The target was a YncE family protein from Burkholderiaceae, and the sequence used may represent a single domain of it. The site of interest consisted mainly of β-strands, with a few adjoining loop residues, and presented both hydrophobic and charged side chains.

Target sequence: MEIDPRTDTVVARTELPGARGNHGLLIVPEFRLALIACEDNDRLLVLDMRTMKEIAAFDVGGTPDVLAYDPALRTVYVAGEAGVVSMFHVDTSHVVKIGDGRVGPDAHVVSVDAASHDAWFALKDVDGHPVLRIMAPR

Starting design, a 70-residue minibinder: LKSFELYTVALPGSEEELEAVIKFFAFRNGGGTVSDDEREELERLYEEAAKDFEERAEKSTEKQEIIEIN

Structure prediction before any mutation:
Amino acid sequence: MEIDPRTDTVVARTELPGARGNHGLLIVPEFRLALIACEDNDRLLVLDMRTMKEIAAFDVGGTPDVLAYDPALRTVYVAGEAGVVSMFHVDTSHVVKIGDGRVGPDAHVVSVDAASHDAWFALKDVDGHPVLRIMAPR
Amino acid sequence: LKSFELYTVALPGSEEELEAVIKFFAFRNGGGTVSDDEREELERLYEEAAKDFEERAEKSTEKQEIIEIN
């Protein structure tokens, strides 16, 4: 795949998240889903990448920003500037919201450690210093 | 999957280093691109943070919070 004149489908598999994912885009390639965090109305949109049509929408914590995905747990995390993470389970075309959690002030950046399956959140200022909050699945 | 336990860990370094670690993990999960030099430094910081977290979590029960899921 060298040139991408209709790039929104193919490029999104491996490299688009790096160039565009910082605006709340996550690709789940095994199920051909695109998940879009919409900061304007605090929604997660689920698109079927075969048709580019919306197939689901969910409420998320305020001002959603970064999404992360654990493929082993099939769990999506949507982190928002309001300090809430919203969590979803994915199986084929079925996306189900499994909960919300308060992580802390401005916890809008999240990543998953594939080895431990922990979700990591960077908080810039808790009582005057930066901290890492780690959400461990049980 | 029944719940999540939430822990707080203070990391040495700046908030920019902390954000760089988080962005590197987003890249590993398909969220970004980093140079070879950046990747090497971020992997080192990640390993240090993970080790420190495990040590603190094992020693403290007062920092655990539970997030229930459906």

All structures and effects on binding were computed predictions, not measurements. Each variant was made from the best design so far, called the incumbent, and compared with it. The first incumbent was the starting design, which could not be placed reliably on the target.

## Variant 1: F53L

Binder F53, in the second helix, was replaced by the smaller, aliphatic leucine. Like every residue of the starting design, it had no assignable contacts. In our computational screen, F53L was predicted to leave binding about the same. L53 lay against target W120 and L132, a chemically reasonable hydrophobic pairing that brought no evident benefit, and the replacement was not kept.

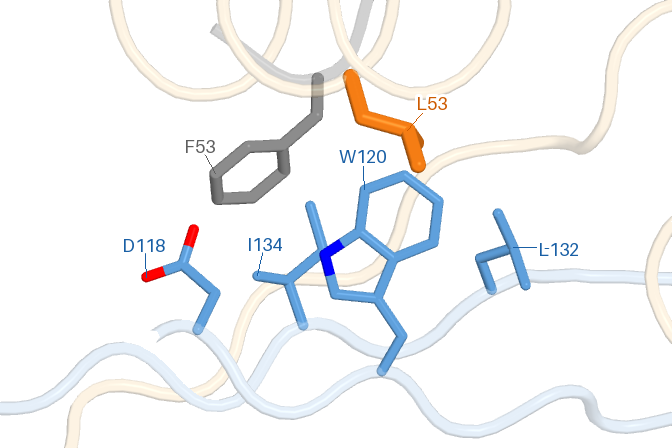
Binder replacement F53L, with the old side chain in gray, the new one in orange and target D118, W120, L132 and I134 in blue. Dashes in these pictures mark polar contacts in a single prediction; only those that persist from model to model count as bonds in the text.

## Variant 2: V9M+F53V

This variant lengthened V9 in the binder's first strand and shortened F53, neither of which had known partners. Scored against the target, it showed no real change in predicted affinity. Its placement was uncertain, so neither replacement could be interpreted, and both were dropped.

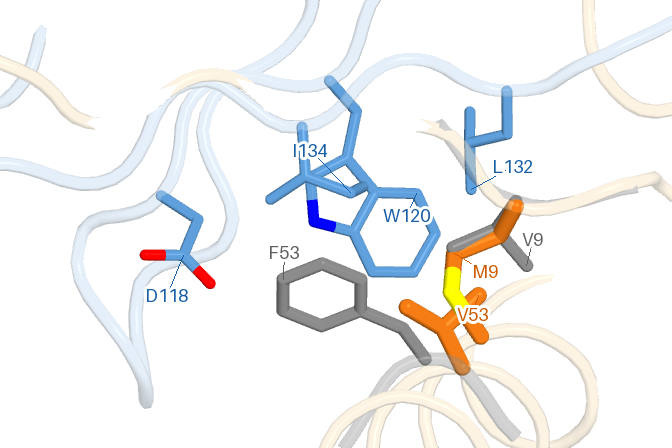
V9M+F53V, shown with target D118, W120, L132 and I134.

## Variant 3: E5V

Binder E5, a first-strand glutamate with undefined contacts, became an uncharged, β-branched valine. In the modelling, E5V appeared to be neutral. Valine generally suits strands, but no dependable binding mode emerged, and E5 was retained.

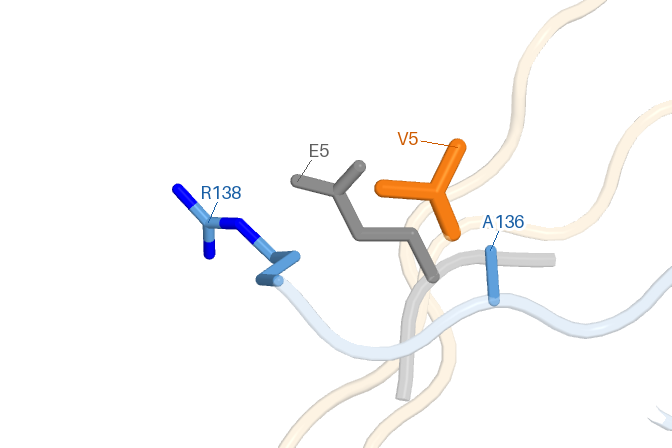
E5V, shown with target A136 and R138.

## Variant 4: E19I

In the binder's first helix, acidic E19 was exchanged for hydrophobic isoleucine. The variant was expected to bind about as tightly as the incumbent. Neither residue could be located against the target, and the incumbent stood.

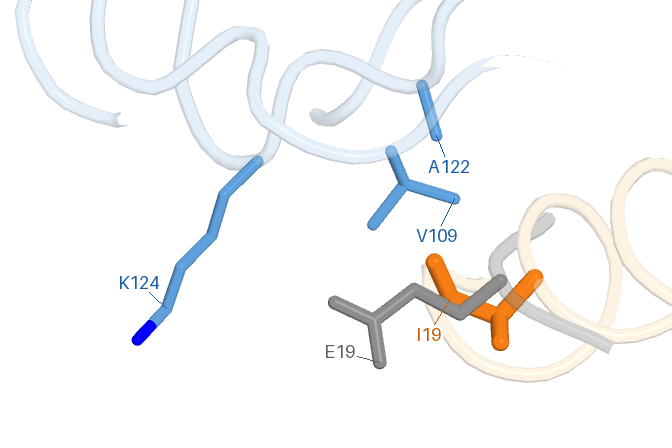
E19I, shown with target V109, A122 and K124.

## Variant 5: L6Y

Binder L6, in the first strand and without known partners, became the larger, aromatic tyrosine. The replacement was predicted to make the design bind worse and was discarded. Extra bulk may have been unfavorable, although there was no trustworthy complex in which to check this.

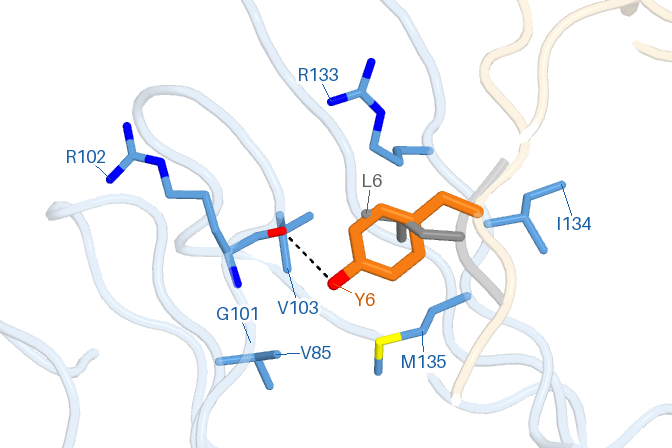
L6Y, shown with target residues including V103, R133 and M135.

## Variant 6: K2R

Binder K2, at the start of the first strand, was replaced by arginine, preserving its positive charge. The screen predicted essentially unchanged binding. That was consistent with a conservative exchange, though contacts were unresolved for both residues. Lysine was retained.

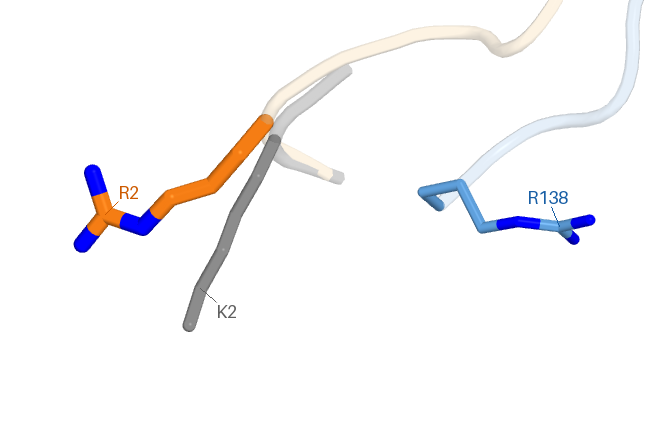
K2R, shown with target R138.

## Variant 7: T8W+G32S

Binder T8, in the first strand, became a bulky tryptophan, and loop residue G32 became the less flexible serine. Neither had established contacts. Against the target, the variant showed a loss in predicted affinity and was rejected. It had no reliable placement, and the loss could not be assigned to either replacement.

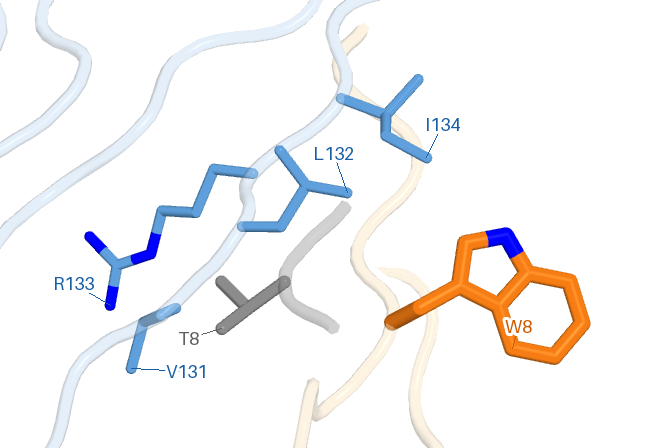
T8W, shown with target V131, L132, R133 and I134.

## Variant 8: Y46F

Y46F removed the hydroxyl from a tyrosine in the binder's second helix, whose partners were undefined. By the calculation, the replacement appeared neutral for binding. F46 rested against target D113 and W120, showing that a plain aromatic ring could be modelled there, but it offered no advantage and was not carried forward.

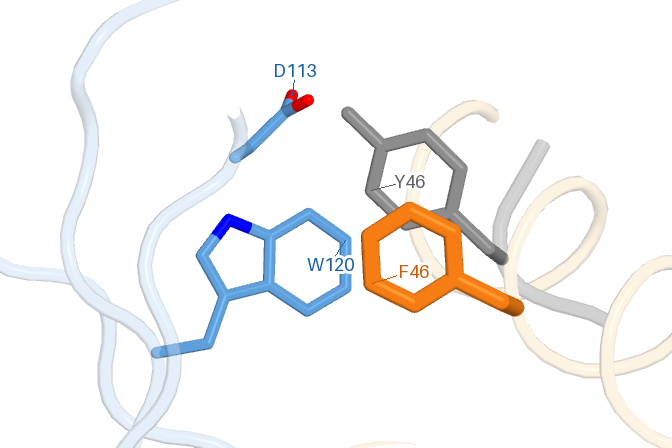
Y46F, shown with target D113 and W120.

## Variant 9: I22F

Binder I22, in the first helix and with no assigned contacts, was enlarged to phenylalanine. Compared with the incumbent, this variant was expected to bind about equally well. Its position on the target remained uncertain, and isoleucine stayed.

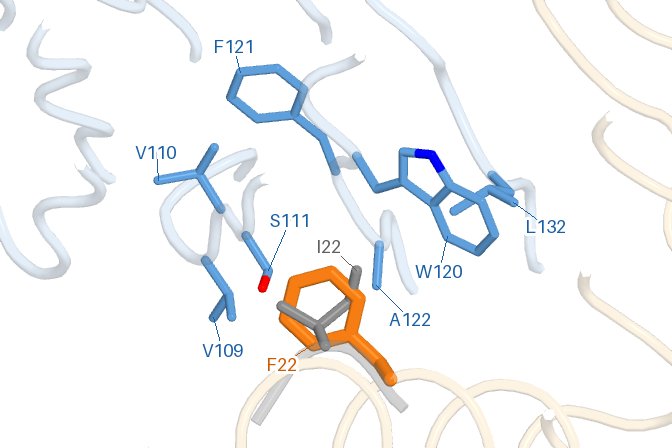
I22F, shown with target residues including V109, S111, W120 and F121.

## Variant 10: L1E

The binder's N-terminal loop residue, L1, likewise without known partners, was changed from hydrophobic to acidic. L1E made the modelled binding worse and was dropped. No dependable contacts were available to explain the result.

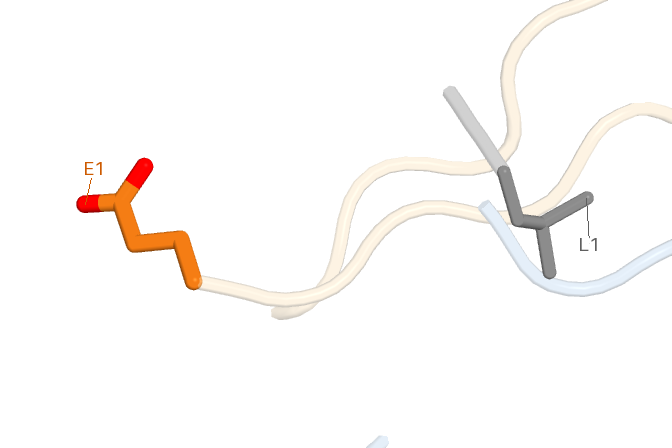
L1E, with the old binder laid onto the new pose and no target residue near enough to be drawn.

## Variant 11: E15W

Binder E15, in the first helix, gave up its charge for the large indole ring of tryptophan. In the screen, E15W was predicted to have little effect on binding. Contacts could not be established before or after the change, and the starting design remained the incumbent.

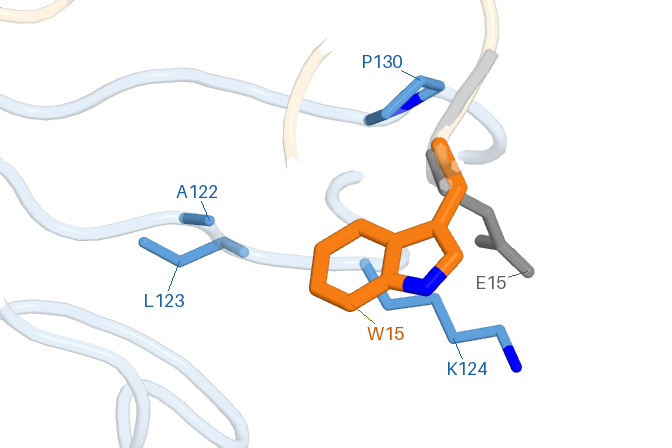
E15W, shown with target A122, L123, K124 and P130.

## Variant 12: F25L

Binder F25, a first-helix residue with undefined contacts, was reduced to leucine. Scored against the target, the variant showed a large gain in predicted affinity, and it became the incumbent.

The binder now had a well-defined position, with L25 against target S111, D113 and W120. Leucine kept the hydrophobic character of the position while removing a broad, rigid ring. A plausible inference was that phenylalanine had been too bulky to let the helix settle beside target W120, although the lack of a reliable earlier complex left this unconfirmed.

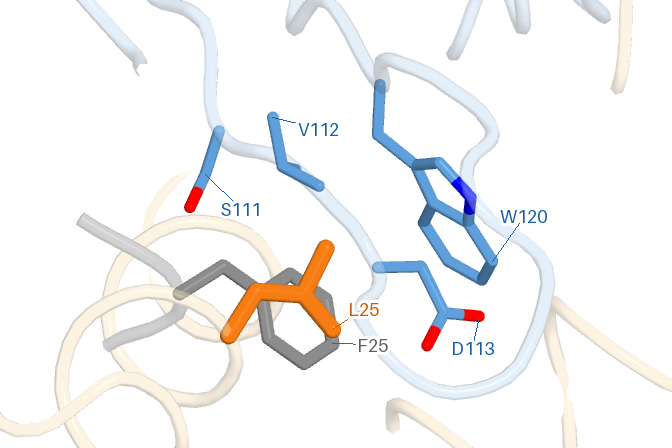
F25L, shown with target S111, V112, D113 and W120.

## Variant 13: L6A

Binder L6, which in the new incumbent reached from the first strand to target R133 and M135, was trimmed to alanine. In the modelling, L6A appeared to compromise binding severely, and it was rejected.

A6 only grazed target I134 and M135. Elsewhere, binder Y7 lost its hydrogen bond to target R138, binder V9 its packing with target L132, and binder L25 its contact with target D113. New contacts from binder L1, L11 and L18 to target I98, L132 and A122, respectively, did not compensate. Leucine probably supplied the reach needed to cover the methionine and the aliphatic part of the arginine, and its removal seemed to shift the wider interface.

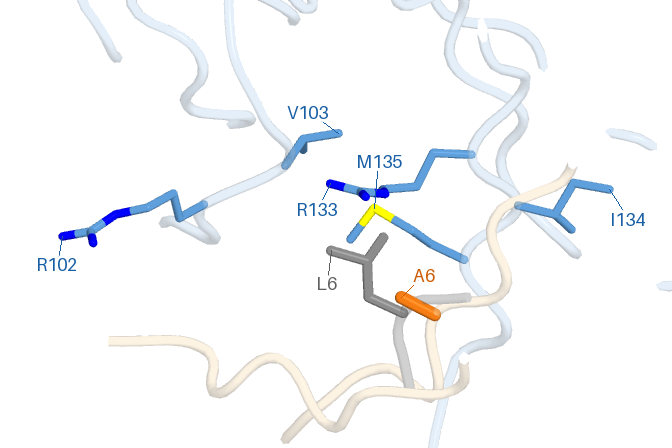
L6A, shown with target R102, V103, R133, I134 and M135.

## Variant 14: L6P

The same binder leucine, in contact with target R133 and M135, was replaced by proline. The variant was expected to bind far more weakly than the incumbent and was discarded.

The binder could no longer be placed with confidence. Proline lacks a backbone amide hydrogen and restricts backbone geometry, so it probably distorted the strand that paired with the target, besides removing leucine's packing. With tyrosine, alanine and proline all unfavorable, position 6 appeared to need a medium-sized hydrophobic residue compatible with a strand.

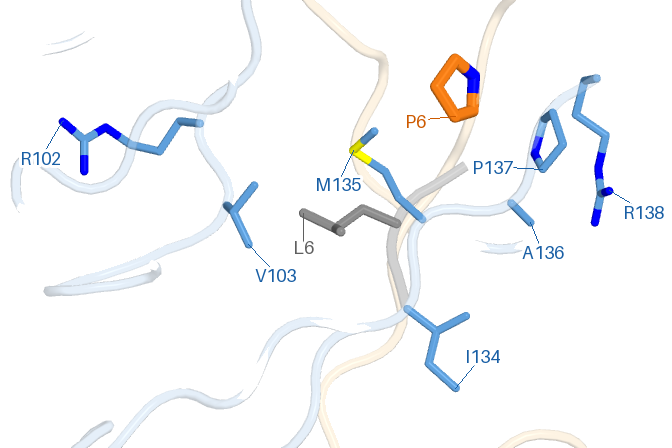
L6P laid onto the earlier design's pose, with target residues including V103, I134, M135 and A136.

## Variant 15: I22V+E58A

Binder I22, which lay against target V109, V110, S111, W120 and F121, was shortened to valine. Binder E58, in the second helix and without a persistent target contact, became alanine. Together the replacements were predicted to make the design bind better, and both joined F25L in the new incumbent.

V22 kept those partners, added target A122 and formed a hydrogen bond from its backbone to target S111. Along the same helix, binder E15 gained contact with target P130, and binder E19 and K23 with target V109, while the salt bridge from binder R28 to target D113 was lost. The smaller side chain may have let the helix sit closer. A58 made no lasting contact, but alanine favors helices and could have helped indirectly, so neither replacement could be credited alone.

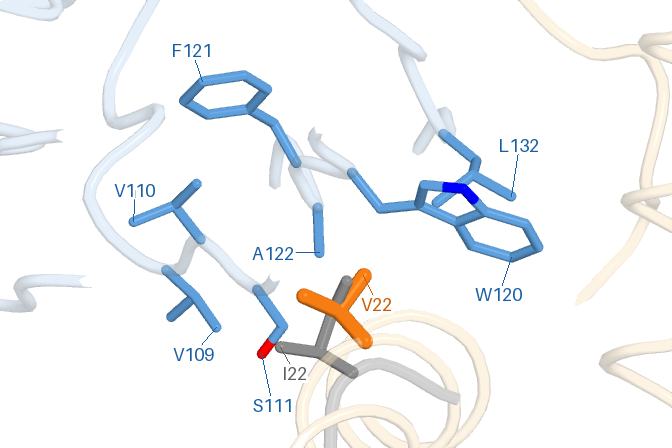
I22V, shown with target residues including V109, S111, W120 and A122.

## Variant 16: E5M+A49L

Binder E5, which paired its backbone with target A136 and formed a salt bridge with target R138, became methionine. Binder A49, touching target W120 from the second helix, became leucine. The screen predicted weaker binding, and the incumbent was retained.

M5 kept the backbone hydrogen bond and still lay against target R138, but could not form the salt bridge. L49 still touched target W120, yet binder V22 lost contact with target F121, and binder F53 with target D118 and A136. The missing charge, crowding by the larger leucine, or both could have been responsible. E5V had been neutral earlier, but in a design with no settled binding mode, where a salt bridge may have counted for little.

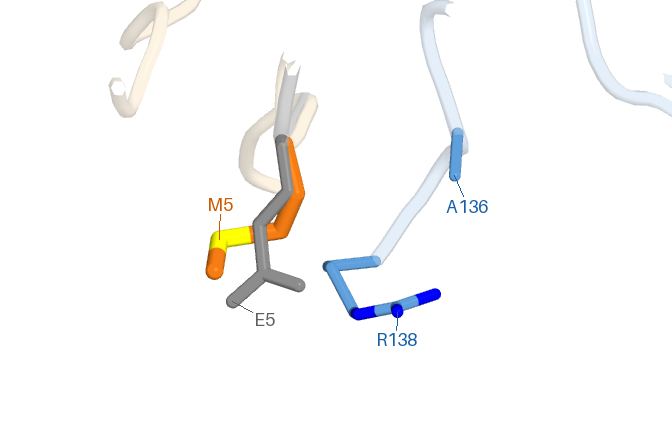
E5M, shown with target A136 and R138.

## Variant 17: K2H+V9L

Two residues of the binder's first strand were changed. K2, whose backbone bonded to that of target R138, became histidine. V9, which bonded to the backbone of target L132 and packed against target L132 and I134, became leucine. The variant showed a loss in predicted affinity and was not kept.

H2 lost the hydrogen bond and made only marginal contact with target R138. L9 kept its backbone bond and its contact with target I134, but no longer packed against target L132. Binder F53 also lost contact with target A136. The strand may have fitted less well at both ends, though the two effects could not be separated. The neutral variants containing K2R and V9M were little guide, since neither had a defined interface.

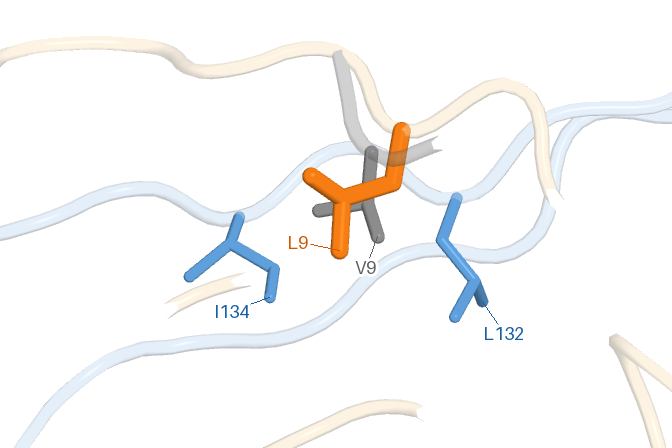
V9L, shown with target L132 and I134.

## Final design and target preferences

The best design overall was variant 15, carrying I22V+F25L+E58A. It was predicted to bind far better than the starting design, and its interface was modelled with confidence.

Final sequence: LKSFELYTVALPGSEEELEAVVKFLAFRNGGGTVSDDEREELERLYEEAAKDFEERAAKSTEKQEIIEIN

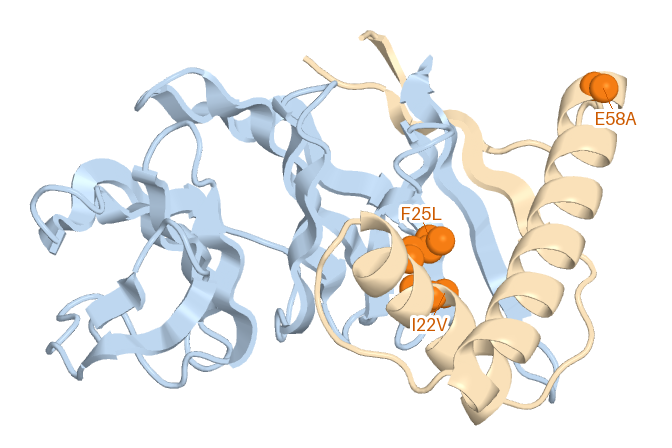
The whole final complex, with the target in pale blue, the binder in pale orange and the side chains that differ from the start as orange spheres.

The predictions favored a binder that engaged this target in two ways. The first was strand pairing, in which binder K2, S3, E5, Y7 and V9 formed backbone hydrogen bonds along target L132 to R138. Side chains reinforced this pairing, most clearly leucine at binder position 6, which lay against target V103, R133 and M135. Glutamate at position 5, opposite target R138, valine at 9 and lysine at 2 were also favored, but only on the evidence of paired replacements.

The second was helix packing around target V109, S111 and W120, where modest aliphatic side chains were preferred. Leucine at binder position 25 gave the largest predicted gain, and valine at 22 was part of a further one. Binder Y46, A49 and A50 also surrounded target W120, and binder E15 formed a salt bridge with target K124, although none of these was tested alone in the settled interface.

The predictions argued against alanine, proline or tyrosine at binder position 6 and phenylalanine at 25, and more tentatively against an acidic residue at 1, loss of the charge at 5 or added bulk at 49. Overall, they favored an undistorted pairing strand anchored by leucine, alongside a helix presenting compact hydrophobic side chains to the surface around target W120.